Designing an antibody against a DUF6881 protein

The target is a DUF6881 domain-containing protein from Aeromicrobium choanae, possibly just one domain of it. The site consists mostly of loops, with parts of nearby strands and a helix.

Target sequence: MRHLQVRWSHGSTDHQVMLYSEIDNDGYEIRKVDEYANGRLDLAGEGIETGSTGLGTERIPPMEEINVDPQSRAAPLDPVEFEQIWDRAKAWFDLP

Starting antibody Fv: VH: QVHLQQSGAELMKPGASVKISCKATGYTFTGYAMEWVKQRPGHGLEWLGEIYPSDGDTHYNEKFKGKATFTTDTSSNTAYMQLSSLTSEDSAVYYCSRRGFISERYYWGQGTSVTVSS VL: DIVMTQATPSIPVTPGESVSISCRSNKSLTRGNGSGYLYWFLQRPGQSPRLLIFRGSNRASGVPDRFSGSGSGTAFTLRISRVEAADVGIYFCLQILKKPKTFGAGTKLELK

The two are predicted to dock like this:
Amino acid sequence: MRHLQVRWSHGSTDHQVMLYSEIDNDGYEIRKVDEYANGRLDLAGEGIETGSTGLGTERIPPMEEINVDPQSRAAPLDPVEFEQIWDRAKAWFDLP
Amino acid sequence: QVHLQQSGAELMKPGASVKISCKATGYTFTGYAMEWVKQRPGHGLEWLGEIYPSDGDTHYNEKFKGKATFTTDTSSNTAYMQLSSLTSEDSAVYYCSRRGFISERYYWGQGTSVTVSS
Amino acid sequence: DIVMTQATPSIPVTPGESVSISCRSNKSLTRGNGSGYLYWFLQRPGQSPRLLIFRGSNRASGVPDRFSGSGSGTAFTLRISRVEAADVGIYFCLQILKKPKTFGAGTKLELK
Repeated sequence: MRHLQVRWSHGSTDHQVMLYSEIDNDGYEIRKVDEYANGRLDLAGEGIETGSTGLGTERIPPMEEINVDPQSRAAPLDPVEFEQIWDRAKAWFDLP
Repeated sequence: QVHLQQSGAELMKPGASVKISCKATGYTFTGYAMEWVKQRPGHGLEWLGEIYPSDGDTHYNEKFKGKATFTTDTSSNTAYMQLSSLTSEDSAVYYCSRRGFISERYYWGQGTSVTVSS
Repeated sequence: DIVMTQATPSIPVTPGESVSISCRSNKSLTRGNGSGYLYWFLQRPGQSPRLLIFRGSNRASGVPDRFSGSGSGTAFTLRISRVEAADVGIYFCLQILKKPKTFGAGTKLELK
């Protein structure tokens, strides 16, 4: 189990600016939070999906490959930080 | 720039086998699955399956198991699809394709026409 | 397998008109309350498919805002405002929720 954050540098209000992912040992995303420039959060995982956010249906590429795109900056994410982000996203939608 | 270059058109006889290639450039070949799609005139598009070059993990559409076989050569960044026991039903254009990650792009090869005479 | 149905095989249009193209599935393409795992493509004659819409309503990079996607569950719509001659071709949907991934049969947009 590993955690990843990706900053996506763009000028749009229609797309997320940060992605936070929990990835299983087979490389599949099992939880995700998308953060938008205005602070809105969407989430996917544990049988829940909100907004336009969904779990990836393919294995997540290595960080080195994600970082080839000059608009993307991938870095490891502390599991405790991911849980805090996940809990904030659930609170945004008043989920237990 | 991600680019998928497929091998040229094939004219084949019934019962033969054909192997078509998809050479990938502009990204880390082992980082993404390669997909294969069949297009017959009047029949739309059919997903044949995918292969992960990093470990050879493969998912076939059950309709095409035994017909299509996927392989990769990571030293040349090339994916292959072999079609066996060719019939007129195999006459189609075949695409390799790869999904993007964050940008949600979808990359397609130019297509390879396979014609099975009969 | 999830069956994708595009009930209208062709739609004649005049440039400047708006048009809607429907796609239905026999199973929900939505997990929870989220958007659908549904993509829209355009294929012009002799060309590879081009992605227009991902996840039901999100425009792909470089796609004009006169293209929009909507819907959830089992019913999805692609809307094209102020159709241009360059929009002629075959539009098809693709579900990516379950393998095998499955396409609709396509809807051809033709000039009158």

Antibody residues carry H: for the heavy chain or L: for the light chain, and target residues have no prefix. Numbering runs sequentially along each chain. Each design mutates the baseline, the best design so far. All structures and outcomes here come from computation, with nothing measured in the lab.

What does mutating H:glycine 31 to phenylalanine in CDR-H1 do? Prediction: the design is a poorer predicted binder. Glycine only grazes Pro61 and Pro62, whereas the ring rests against Pro62 and Glu65. However, H:Thr28 loses its packing against Glu65, and H:Ile102 leaves Leu19, so the added bulk may unsettle the fit.

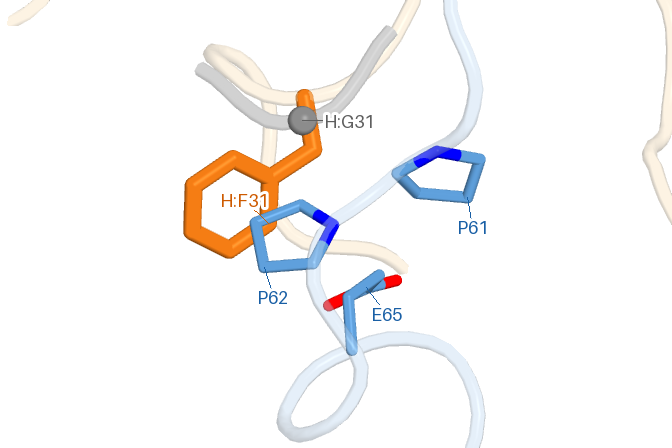
H:glycine 31 to phenylalanine, with the old residue in gray, the new one in orange, and target Pro61, Pro62 and Glu65 in blue. In every panel, a dashed line is a polar contact in that particular model; only those that persist from model to model count as bonds in the text.

How about H:tyrosine 32 to asparagine in CDR-H1, with H:aspartate 57 to tyrosine in CDR-H2? Prediction: predicted binding is essentially unchanged, and the baseline stays. Asparagine gives up the ring's packing against Pro61 and Glu65, while H:Tyr57 replaces a salt bridge to Arg59 with packing. New contacts from H:Tyr27 to Asp69 and Pro70 may compensate.

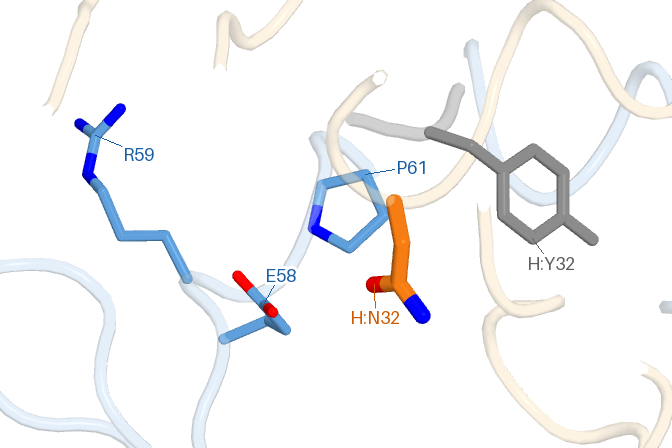
H:tyrosine 32 to asparagine near Glu58, Arg59 and Pro61, with the old binder overlaid on the new pose.

What if CDR-H1 takes both H:threonine 28 to isoleucine and H:glycine 31 to histidine? Prediction: the pair is predicted to weaken binding greatly. No reliable pose emerges, so the new contacts are unknown. Isoleucine lacks the hydroxyl that threonine offers Glu65, and histidine may crowd position 31, but neither can be singled out.

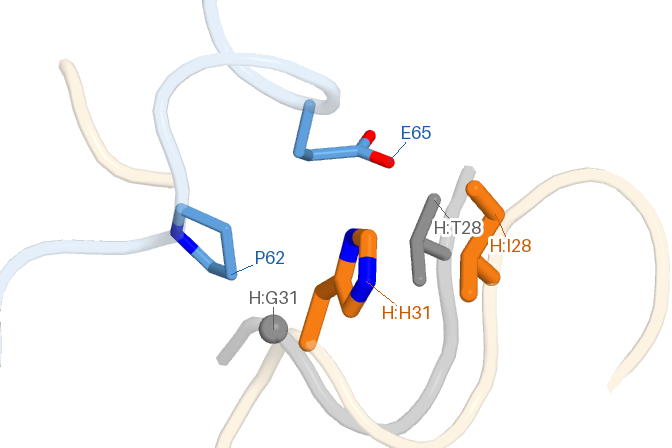
H:threonine 28 to isoleucine and H:glycine 31 to histidine, with Pro62 and Glu65.

What comes of H:tyrosine 32 to arginine, plus L:arginine 31 to glycine in CDR-L1? Prediction: this design underperforms in silico. H:Arg32 forms a salt bridge with Glu58 but abandons Pro61 and Glu65. L:Gly31 loses most of the contact with Glu49, and its loop loses backbone hydrogen bonds to Glu49 and Gly51. These losses seem to outweigh the new charge pairing.

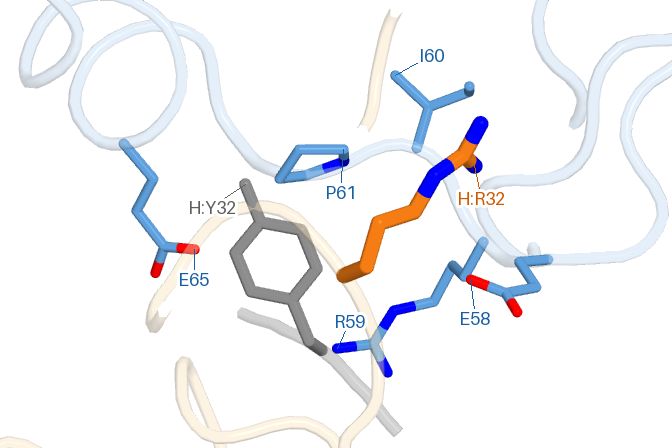
H:tyrosine 32 to arginine among Glu58, Arg59, Ile60, Pro61 and Glu65.

How does CDR-H3 respond to H:arginine 99 to lysine and H:serine 103 to isoleucine? Prediction: the pair is predicted to be harmless, but is not kept. Lysine still touches Glu58, without arginine's salt bridge there or its hydrogen bond to Thr57. Isoleucine meets Trp8 more fully than serine does, perhaps balancing the loss.

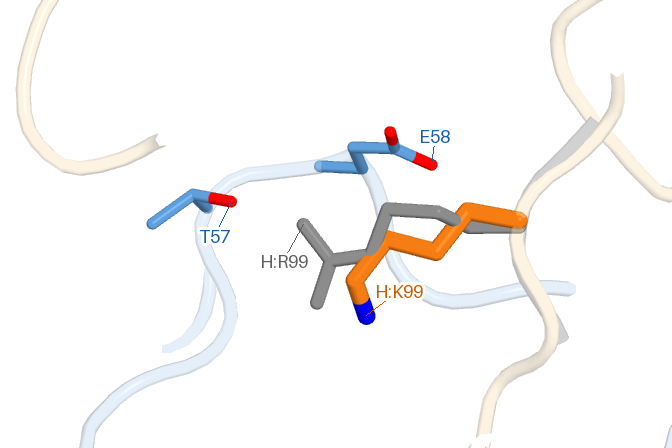
H:arginine 99 to lysine beside Thr57 and Glu58.

What about H:isoleucine 102 to alanine in CDR-H3, with L:tyrosine 37 to isoleucine in CDR-L1? Prediction: predicted binding is reduced. Alanine keeps Trp8 but no longer reaches Val6 or Leu19. L:Ile37 makes no lasting contact, whereas tyrosine hydrogen-bonds to Glu49 and the Leu55 backbone. The pose shifts too, and either mutation could be responsible.

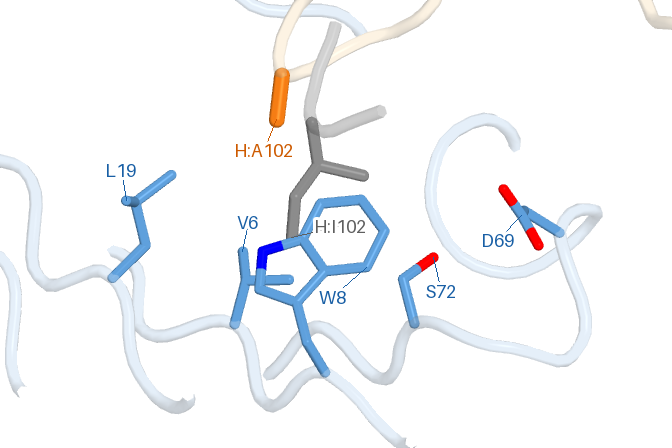
H:isoleucine 102 to alanine, with Val6, Trp8, Leu19, Asp69 and Ser72.

What does H:tyrosine 32 to valine do alone? Prediction: the design outperforms the start in silico and becomes the baseline. Valine keeps the nonpolar contact with Pro61 and releases Glu65, which now hydrogen-bonds to the backbone of H:Thr30 and H:Gly31 in place of the H:Thr28 side chain. H:Tyr52 also gains a hydrogen bond to Glu58. The smaller side chain may let the loop settle more favorably.

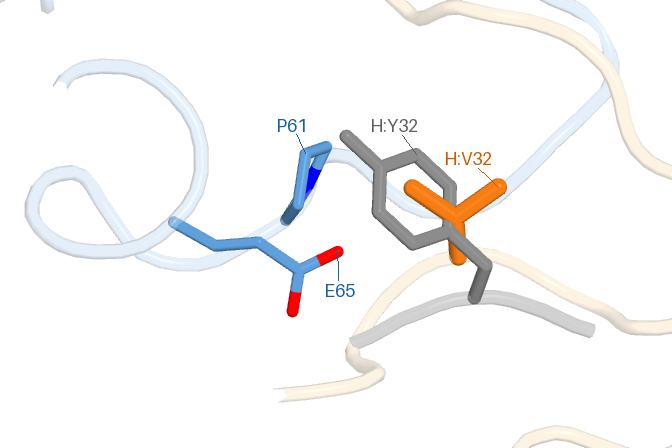
H:tyrosine 32 to valine beside Pro61 and Glu65.

How does H:aspartate 55 to tyrosine in CDR-H2 fare? Prediction: the mutation is predicted to be harmful. The salt bridge to Arg59 gives way to ring packing, with no other contacts changing. This suggests that Arg59 prefers a negative partner here.

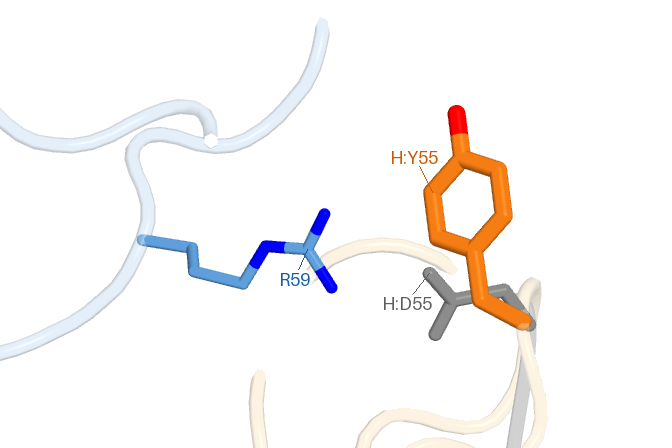
H:aspartate 55 to tyrosine next to Arg59.

And L:arginine 55 to valine in CDR-L2? Prediction: this is a far poorer predicted binder. Arginine forms a salt bridge with Glu49, while the short, uncharged valine merely brushes Ser52. L:Arg31 picks up a salt bridge to Glu49, apparently an inadequate substitute.

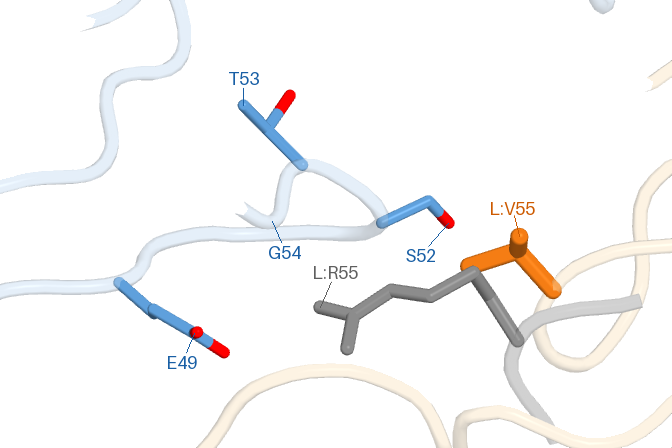
L:arginine 55 to valine, with Glu49, Ser52, Thr53 and Gly54.

What follows from H:phenylalanine 29 to asparagine in CDR-H1? Prediction: predicted binding is improved, and the mutation joins the baseline. Both residues make only glancing contact with Glu65 in this comparison. A backbone hydrogen bond appears between L:Asn33 and Glu49, but the local contacts do not explain the gain.

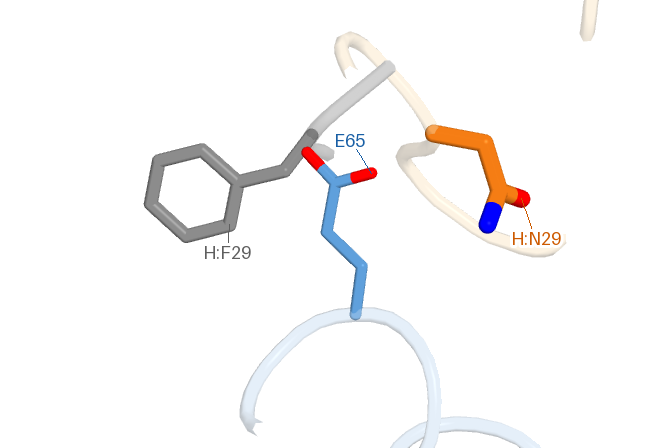
H:phenylalanine 29 to asparagine near Glu65.

What if H:arginine 99 to glutamine accompanies L:lysine 101 to arginine in CDR-L3? Prediction: together they are predicted to strengthen binding, and both enter the baseline. By this stage H:Arg99 hardly reaches Thr57, and glutamine only skims Glu58. L:Arg101 keeps lysine's salt bridge to Glu58 and adds hydrogen bonds to the side chain and backbone of Thr57. Its broad guanidinium group plausibly serves both neighbors, though neither mutation is tested alone.

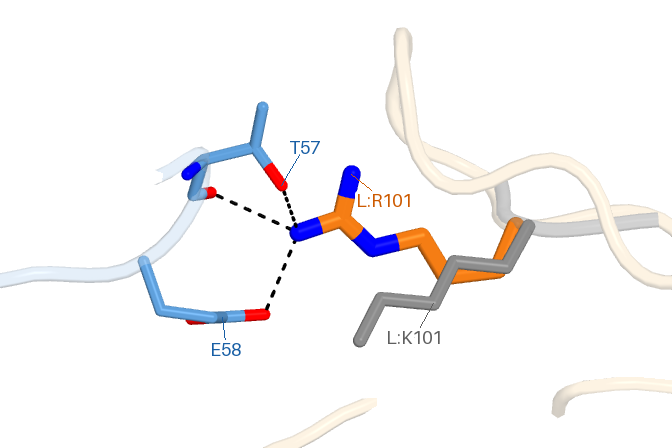
L:lysine 101 to arginine beside Thr57 and Glu58.

What is the effect of L:isoleucine 96 to arginine, also in CDR-L3? Prediction: predicted binding stays about level, so the baseline stands. The backbone hydrogen bond to Thr57 survives, and arginine adds a salt bridge to Glu58. Meanwhile L:Arg55 loses its bridge to Glu49 and L:Arg101 its bond to the Thr57 side chain, which may cancel the benefit.

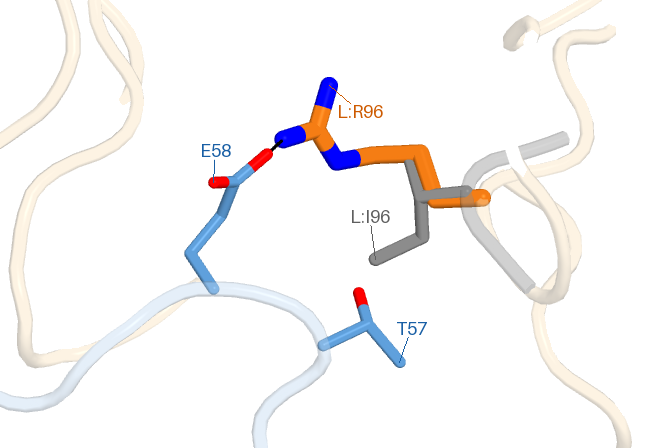
L:isoleucine 96 to arginine beside Thr57 and Glu58.

How about H:glycine 31 to serine with H:valine 32 to tyrosine? Prediction: the design roughly matches the baseline in silico and is set aside. Serine adds contact with Pro61 and a side-chain hydrogen bond to Glu65, and tyrosine again lies against both. Restoring tyrosine has no evident cost in this pair, so valine's earlier advantage may depend on its surroundings.

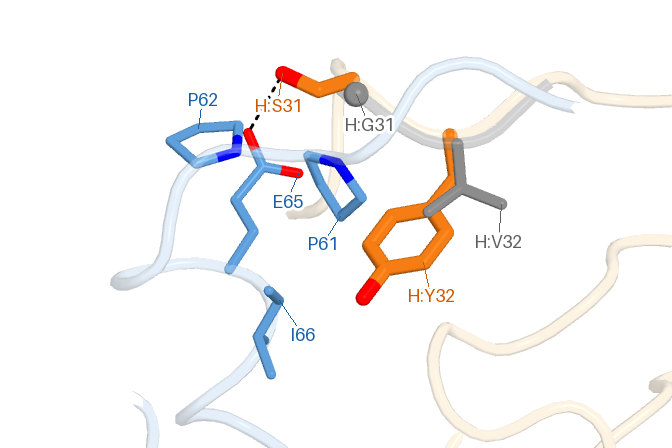
H:glycine 31 to serine and H:valine 32 to tyrosine, with Pro61, Pro62, Glu65 and Ile66.

What happens with L:tyrosine 37 to leucine, plus L:arginine 59 to methionine in CDR-L2? Prediction: predicted binding is sharply reduced. Neither new residue holds a stable contact. Tyrosine's hydrogen bonds vanish along with its packing against Glu49, Gly54 and Thr57, and L:Arg55 loses its salt bridge. Since L:Arg59 only grazes His15, the tyrosine is the likelier cause, though this remains an inference.

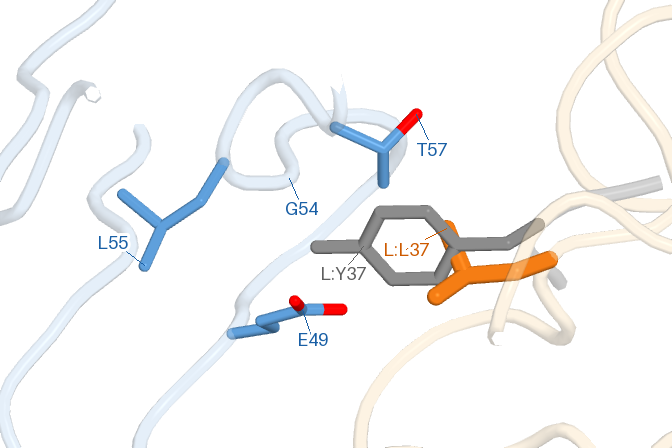
L:tyrosine 37 to leucine among Glu49, Gly54, Leu55 and Thr57.

What does H:glycine 31 to serine do by itself? Prediction: it is predicted to be harmless, and the baseline keeps glycine. Serine retains the backbone hydrogen bond to Glu65, bonds to it through the hydroxyl as well, and touches Pro61. A small side chain seems to fit, although the extra contacts bring no clear gain.

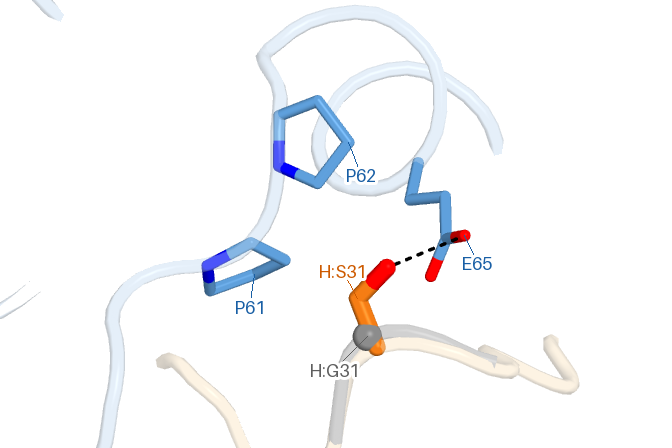
H:glycine 31 to serine near Pro61, Pro62 and Glu65.

The best design combines H:phenylalanine 29 to asparagine, H:tyrosine 32 to valine, H:arginine 99 to glutamine and L:lysine 101 to arginine. It is a far better predicted binder than the start, with a confidently modelled interface.

Final sequence: VH: QVHLQQSGAELMKPGASVKISCKATGYTNTGVAMEWVKQRPGHGLEWLGEIYPSDGDTHYNEKFKGKATFTTDTSSNTAYMQLSSLTSEDSAVYYCSRQGFISERYYWGQGTSVTVSS VL: DIVMTQATPSIPVTPGESVSISCRSNKSLTRGNGSGYLYWFLQRPGQSPRLLIFRGSNRASGVPDRFSGSGSGTAFTLRISRVEAADVGIYFCLQILKKPRTFGAGTKLELK

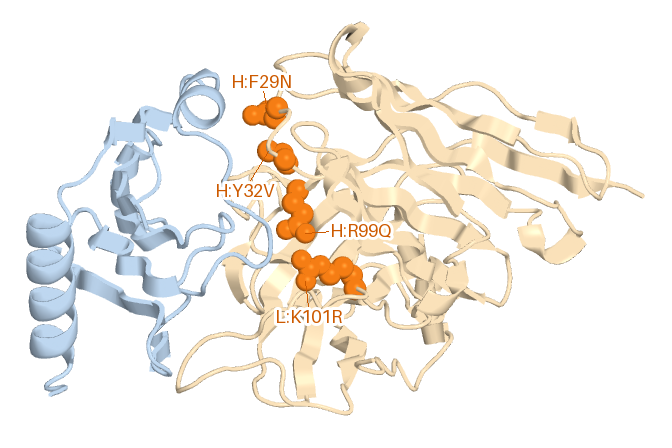
The final complex, with the target in pale blue, the binder in pale orange and the mutated side chains as orange spheres.

The predictions favor a binder that meets the target's charged loop residues with opposite charges: L:Arg55 for Glu49, L:Arg101 for Glu58 (tested alongside H:Gln99), and H:Asp55 for Arg59. They also favor keeping L:Tyr37, whose ring and hydroxyl supply both packing and hydrogen bonds. Hydrophobic H:Phe101 and H:Ile102 cover the patch formed by Val6, Trp8, Ile60, Pro61 and Ile66. In CDR-H1, the preferred arrangement is asparagine at 29, glycine or serine at 31, and a side chain such as valine at 32 against Pro61, with the loop's backbone bonding to Glu65.

The predictions argue against bulky rings at H:31, against removing the charges at H:55 or L:55 and, on the evidence of paired mutations, against aliphatic replacements for L:Tyr37. They give little reason to add a salt bridge to Glu58 when existing contacts are lost in exchange.